The target was a phage gp6-like head-tail connector protein from Moraxellaceae, and the binder was a nanobody (VHH).

Target sequence: MSLVTLEEVKQHLRYDDDSNDTNLKIYIKAAESAVFRYTDEVHHAEPPEEFKLAVLVCVGFYDKYRNAESDAPVNGNFMPQPVQALLFPYRTPTAV

Starting nanobody sequence: QVQLQESGGGLVQAGGSLRLSCAASGFTFSDNTDGWYRQAPGKEREFVAWILAGGVTIYADSVKGRFTISRDNAKNTVYLQMNSLKPEDTAVYYCARIALDATSSDFYWGQGTQVTVSS

Here is the predicted structure of the unmutated complex.
């Protein structure tokens, strides 16, 4: 199950053709993986709408800072600070 | 210095309408993601709506069909049109912005504006 459609991503980034579709699909998968890794799994069966927001923002970040050497290596530690802040309520913090 | 400033709050009868505005200043980039949150007395702050740089909108289920988020990039201002207001919409409404640039990425909040819907 995907949180976003390719068309939503293309609207967000103002793409009007298919020339970037392969890269955008890679970015969607990377962003979704990062969001699910960062958040508590109790939220994964019925993701809040804010997860969709987080994925769209992350994909935009990956597309804007695209680097051929780093296209693949986006991990959970590479989410922009504001995306982490957005998703913080969906983490169960350890008491210590 | 960056700032988000809400306006347009007030007292309104149930079924009425209000339009909130959020003026952004001091930001150096135009590709921003903007949104609205609200916090009712005794409750946690909750998501209301977001509008992304390309115009994609995302709404909380409780406001879909009644609230509309929009943005005027020339004025660097985000709006929340609230129709068919209910007493449960009573809250402090906060503007929010995610600003991404090449050197920094931050989440910004406004100071809030009170909306009170009387029955």
């Amino acid at each position: 199950m995907s949180l976003v459609t390719l068309e939503e991503v293309k609207q967000h980034l103002r793409y009007d053709d298919d020339s970037n579709d392969t890269n955008l699909k890679i970015y969607i998968k990377a962003a979704e993986s990062a969001v699910f890794r960062y958040t508590d799994e109790v939220h994964h069966a019925e993701p809040p709408e804010e997860f969709k927001l987080a994925v769209l923002v992350c994909v935009g970040f990956y597309d804007k800072y695209r680097n051929a050497e780093s296209d693949a290596p986006v991990n959970g530690n590479f989410m922009p600070q504001p995306v982490q802040a957005l998703l913080f309520p969906y983490r169960t913090p350890t008491a210590v | 210095q960056v700032q988000l400033q809400e306006s347009g709050g007030g007292l309104v009868q149930a079924g009425g309408s209000l339009r909130l505005s959020c003026a952004a200043s001091g930001f150096t980039f135009s590709d921003n993601t903007d949104g609205w949150y609200r916090q009712a007395p005794g409750k946690e702050r909750e998501f209301v709506a977001w509008i992304l740089a390309g115009g994609v909108t995302i709404y909380a289920d409780s406001v879909k069909g009644r609230f509309t988020i929009s943005r005027d990039n020339a004025k660097n201002t985000v709006y929340l049109q609230m129709n068919s207001l209910k007493p449960e919409d009573t809250a402090v409404y906060y503007c929010a912005r995610i600003a991404l640039d090449a050197t920094s990425s931050d989440f910004y909040w406004g100071q809030g504006t009170q909306v009170t819907v009387s029955s």

The site was mostly helical, taking in target Gln11, His12 and the adjoining loop residue Arg14, a stretch from Glu49 to Tyr65, and a patch around Pro82 and Leu86. The nanobody's CDR2 loop lay against target His12 and Leu53, its CDR3 loop reached Pro82, and its framework met Glu49 and Glu50. Residues are numbered sequentially along each chain, without an antibody numbering scheme. Every structure and every effect on binding described here was computed, not measured.

The first round changed binder tryptophan 50 to leucine, leucine 52 to phenylalanine and aspartate 106 to arginine. The predicted effect was strongly negative. Trp50 had rested on target Leu53, and Leu52 on target His12, Leu53 and Leu56, while Asp106 only grazed the target. The variant could not be placed reliably. Reshaping that hydrophobic cluster may have spoiled the fit, though no single replacement could be blamed. The starting design remained the current lead.

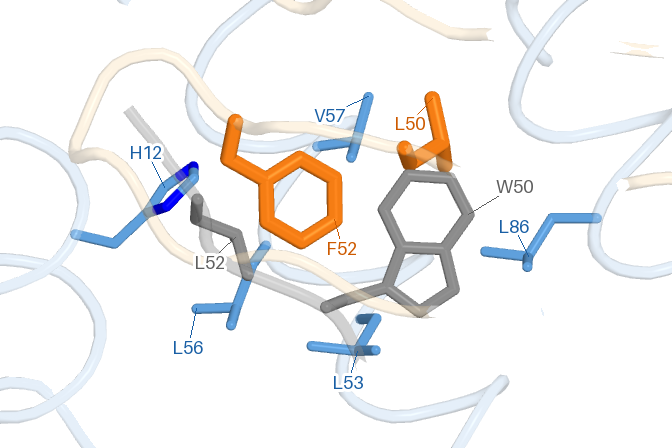
Binder leucine 52 to phenylalanine and tryptophan 50 to leucine, with old side chains gray, new ones orange, and target residues including His12, Leu53 and Leu56 blue. In every panel, a dashed line is a polar contact in that particular model; only those that persist from model to model count as bonds in the text.

Next, binder isoleucine 58 to arginine was tried alone, and the calculation heavily disfavored it. Ile58 had lain against target Lys52 and Leu53, whereas the variant had no dependable binding geometry. A long, positive side chain was probably a poor match for a surface made of a lysine and a leucine.

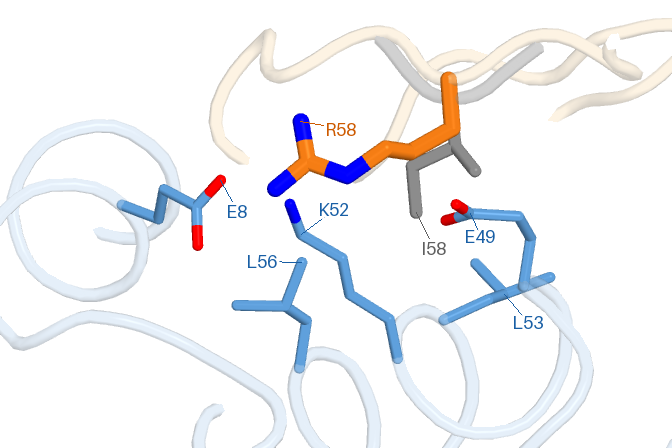
Binder isoleucine 58 to arginine, overlaid on the earlier design's pose, near target Glu49, Lys52 and Leu53.

The third round changed binder alanine 53 to leucine. Predicted binding was stronger, and this became the current lead. Alanine had offered a backbone hydrogen bond to target Arg14. Leucine bonded through its backbone to target His12 instead and packed against both His12 and Arg14. Binder Gly54 also gained a backbone hydrogen bond to target Gln11, and binder Ile98 reached target Leu86. The larger side chain plausibly helped by covering the histidine ring and the arginine's nonpolar stem.

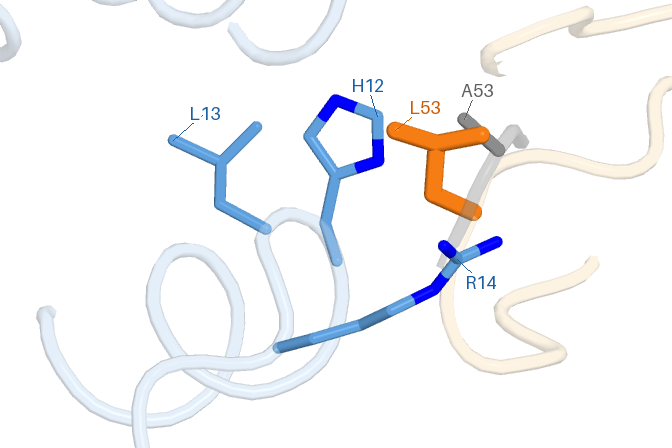
Binder alanine 53 to leucine beside target His12, Leu13 and Arg14.

Binder leucine 52 to threonine and leucine 100 to tryptophan came together, with a positive predicted effect, and both were carried forward. Thr52 hydrogen-bonded to target His12 but gave up target Leu53 and Leu56. Where Leu100 had leaned on target Phe61, Trp100 spread across His12, Val57, Gly60 and Phe61 and hydrogen-bonded to the Gly60 backbone. Hydrogen bonds from binder Tyr37 to target Glu50 and from binder Leu53 to target His12 were lost. A glycine leaves room on a helix surface that an indole can fill, which may explain the gain, although the replacements were not tested separately.

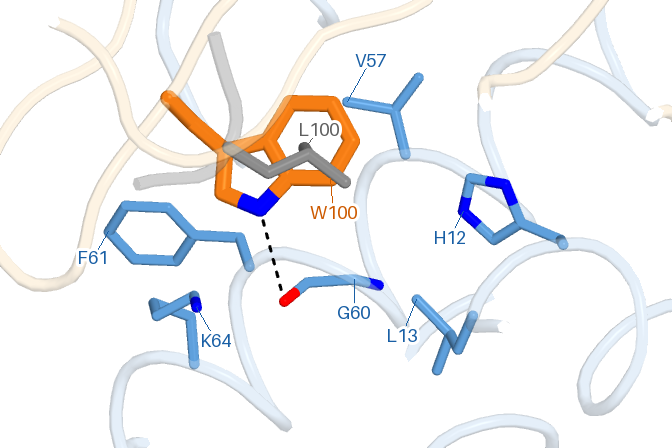
Binder leucine 100 to tryptophan among target His12, Val57, Gly60 and Phe61.

The fifth round changed binder glycine 54 to threonine, tyrosine 59 to lysine and serine 104 to phenylalanine. Predicted binding was much weaker. Gly54 had made backbone hydrogen bonds with target Gln11 and His12; threonine bonded to the Gln11 backbone and touched His12 and Arg14, but lacked the His12 bond. Position 59 stayed peripheral, and Phe104 found no lasting partner. Binder Trp100 also lost its hold on target Gly60, suggesting that the disturbance spread beyond the replaced residues.

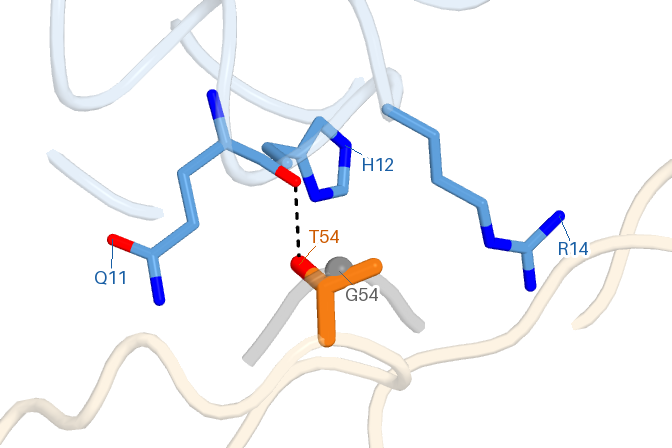
Binder glycine 54 to threonine next to target Gln11, His12 and Arg14.

Binder glycine 54 to alanine, paired with aspartate 101 to proline, was strongly disfavored by the calculation. No trustworthy complex emerged to show what became of Gly54's hydrogen bonds or Asp101's glancing contact with target Phe61 and Lys64. Both replacements restrict the backbone, so either might have distorted its loop.

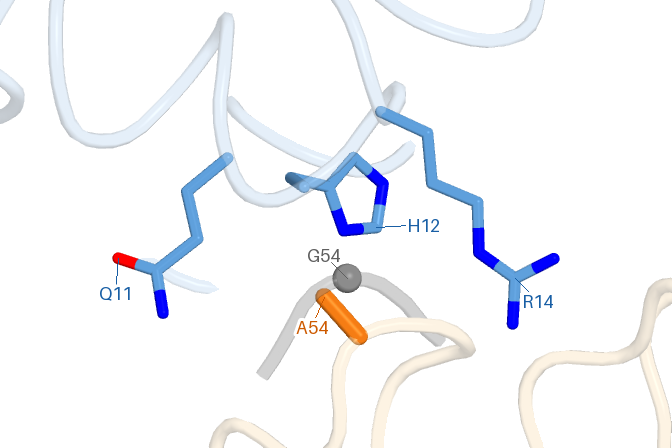
Binder glycine 54 to alanine with target Gln11, His12 and Arg14.

For binder leucine 53 to histidine with aspartate 101 to asparagine, the predicted effect was negative. His53 kept the packing against target Arg14 and added a backbone hydrogen bond to it, while Asn101 remained at the fringe near target Lys64. Binder Val56 gained contact with target Leu56, but binder Trp100 lost its packing and hydrogen bond at target Gly60. That loss may have outweighed the additions.

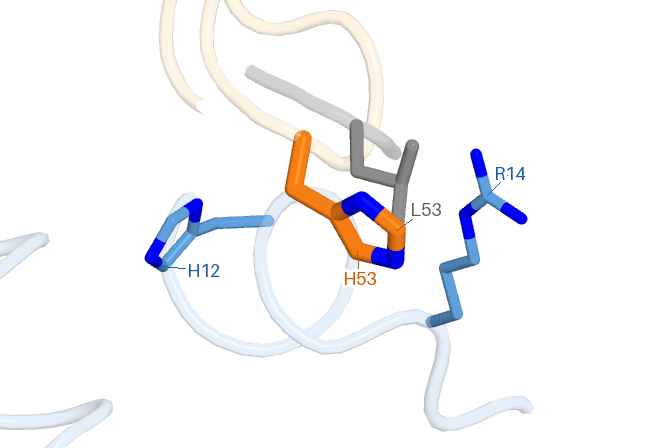
Binder leucine 53 to histidine beside target His12 and Arg14.

The eighth round changed binder threonine 52 to leucine, threonine 103 to aspartate and aspartate 106 to glutamate. The calculation favored the combination, making it the current lead. Leu52 traded threonine's hydrogen bond for renewed packing across target His12, Leu53 and Leu56. The bonds from binder Tyr37 to target Glu50 and binder Leu53 to target His12 returned, although Trp100 drew away from that histidine. Positions 103 and 106 had little or no target contact before or after. Restored hydrophobic packing was therefore a likely explanation, but a contribution from the acidic replacements could not be excluded.

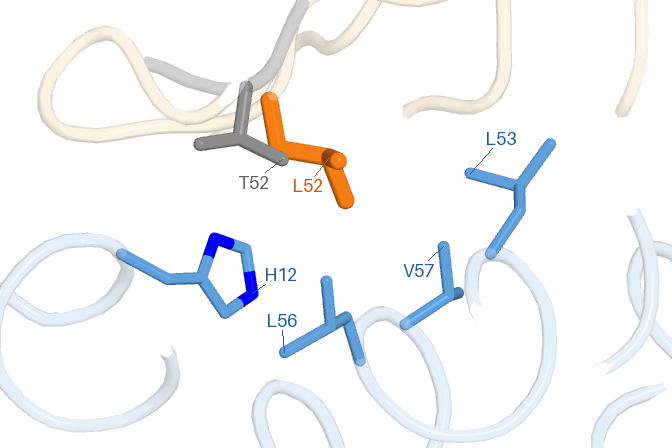
Binder threonine 52 to leucine among target His12, Leu53, Leu56 and Val57.

Binder tryptophan 50 to isoleucine, aspartate 101 to tyrosine and phenylalanine 107 to glutamine followed, and predicted binding was far weaker. Trp50 had covered target Leu53, and Phe107 target Pro82 and Leu86, while Asp101 had only skimmed the surface. Removing two aromatic rings from nonpolar patches could account for the result, but the variant's placement was too uncertain to tell.

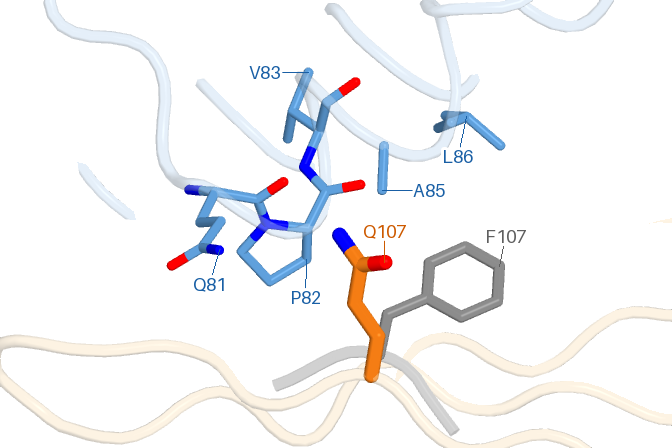
Binder phenylalanine 107 to glutamine, overlaid on the earlier design's pose, near target Pro82 and Leu86.

The tenth round changed binder leucine 52 to glycine, serine 105 to phenylalanine and phenylalanine 107 to tryptophan, with a large negative predicted effect. Gly52 retained almost none of leucine's packing. Phe105 added target Val57 and Pro80 to serine's contacts with Phe61 and Pro82, while Trp107 kept target Pro82 but lost Leu86. In the binder framework, Tyr37 parted from target Glu50 and Phe47 from target Glu49. Extra bulk in CDR3 apparently could not offset these losses and may have contributed to them.

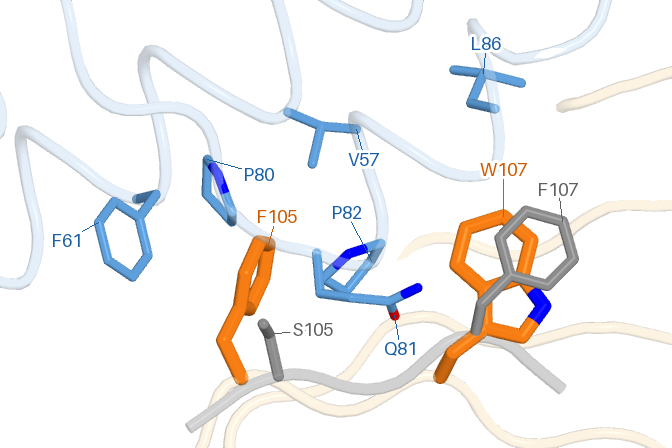
Binder serine 105 to phenylalanine and phenylalanine 107 to tryptophan around target Phe61, Pro80, Pro82 and Leu86.

Binder leucine 52 to phenylalanine, aspartate 101 to leucine and serine 105 to arginine were combined next. The calculation strongly disfavored them and gave no credible arrangement of the two proteins. Phenylalanine may have crowded Leu52's place by target His12, or arginine may have suited target Phe61 and Pro82 poorly, but neither effect could be separated from the loss of Asp101.

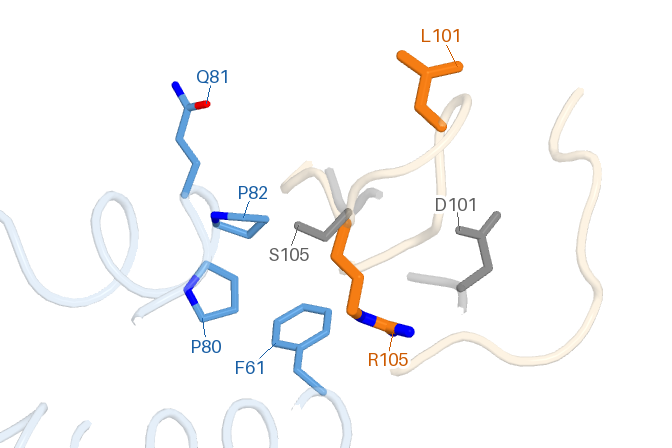
Binder serine 105 to arginine and aspartate 101 to leucine, overlaid on the earlier design's pose, near target Phe61, Pro80 and Pro82.

The twelfth round changed only binder serine 105 to tryptophan. Predicted binding was much weaker. Serine had fitted against target Phe61 and Pro82, and with tryptophan the complex could no longer be modelled with confidence. The space seemed unable to take so large a ring without disruption.

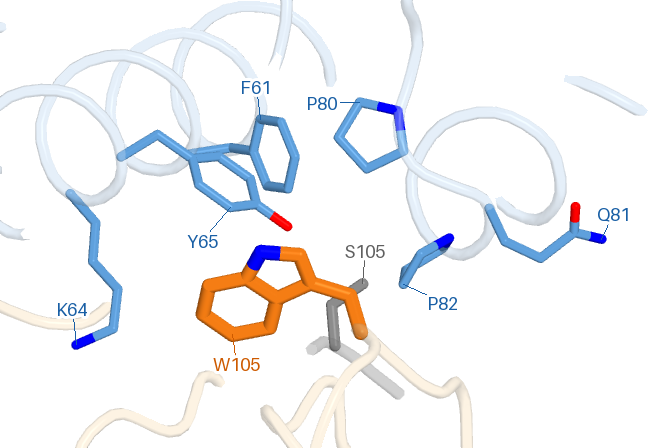
Binder serine 105 to tryptophan near target Phe61, Tyr65 and Pro82.

Binder serine 105 to tyrosine, tried alone, had a strongly negative predicted effect. Tyrosine touched the same target residues as serine, and binder Trp50 gained target Leu86. However, binder Trp100 lost its packing against target Gly60 and Phe61, and binder Leu53 its hydrogen bond to target His12. The ring appeared to be accommodated at the expense of other contacts.

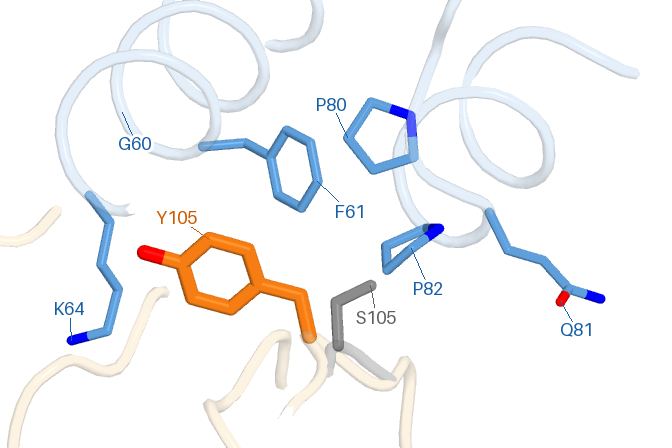
Binder serine 105 to tyrosine beside target Gly60, Phe61 and Pro82.

Binder leucine 53 to valine with glycine 54 to asparagine was heavily disfavored by the calculation. The original pair had made backbone hydrogen bonds to target His12 and Gln11, respectively, and the variant could not be positioned reliably. Branched valine or the loss of flexible glycine may have altered the turn that presented those bonds.

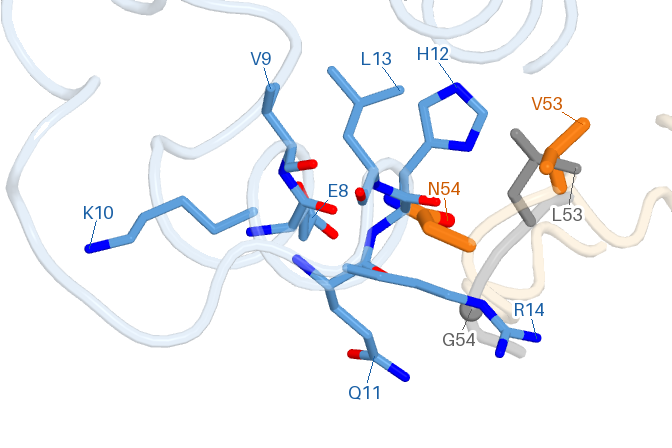
Binder leucine 53 to valine and glycine 54 to asparagine, overlaid on the earlier design's pose, near target Gln11, His12 and Arg14.

The fifteenth round changed binder aspartate 101 to serine, and predicted binding was far weaker. Aspartate had only brushed target Lys64, and serine brushed Lys64 and Phe61, so the contacts did not explain the result. A longer-range attraction between the aspartate and that lysine was one possibility.

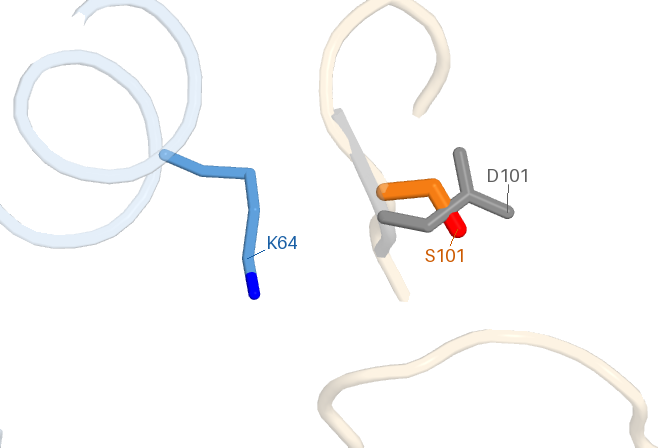
Binder aspartate 101 to serine near target Lys64.

Binder serine 105 to phenylalanine was then made on its own. The predicted effect was large and negative. The ring again extended serine's contacts to target Val57 and Pro80, and binder Trp50 gained target Leu86. Yet binder Asp31 lost its salt bridge to target Lys64, and binder Tyr37 its hydrogen bond and packing with target Glu50. More local contact probably came at the cost of shifting the wider interface.

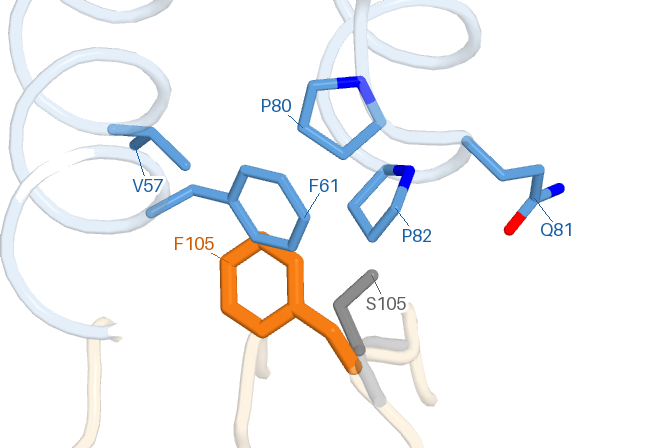
Binder serine 105 to phenylalanine among target Val57, Phe61, Pro80 and Pro82.

The best design overall came from the eighth round, with much stronger predicted binding than the start and a confidently modelled interface. It carried alanine 53 to leucine, leucine 100 to tryptophan, threonine 103 to aspartate and aspartate 106 to glutamate, with leucine back at position 52.

Final nanobody sequence: QVQLQESGGGLVQAGGSLRLSCAASGFTFSDNTDGWYRQAPGKEREFVAWILLGGVTIYADSVKGRFTISRDNAKNTVYLQMNSLKPEDTAVYYCARIAWDADSSEFYWGQGTQVTVSS

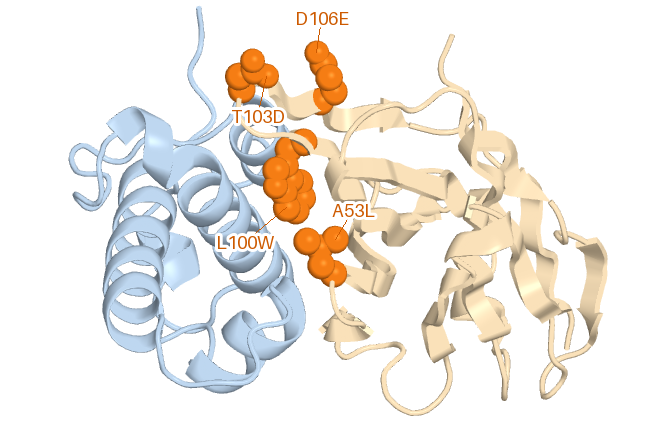
The whole final complex, with the target pale blue, the binder pale orange and side chains that differ from the start as orange spheres.

Against this target, the predictions favored a hydrophobic CDR2 face, with binder Trp50, Leu52 and Ile58 gathered around target Leu53. A leucine at binder position 53 covered target His12, and the Gly54 backbone bonded to target Gln11. In CDR3, the preferred design placed Trp100 over target Gly60 and Phe61, Phe107 over target Pro82 and Leu86, a small serine at 105 and an aspartate at 101. Polar links completed the interface: binder Asp31 to target Lys64, binder Tyr37 to target Glu50, and binder Lys64 to target Glu49.

The clearest things to avoid, each disfavored alone, were arginine at binder position 58, an aromatic ring at 105 and serine at 101. Replacing binder Trp50, Gly54 or Phe107, or putting glycine or phenylalanine at 52, was tested only in combinations, so those warnings were less certain. Overall, the predictions favored added nonpolar bulk at binder position 53 and probably 100, with 54 and 105 kept small.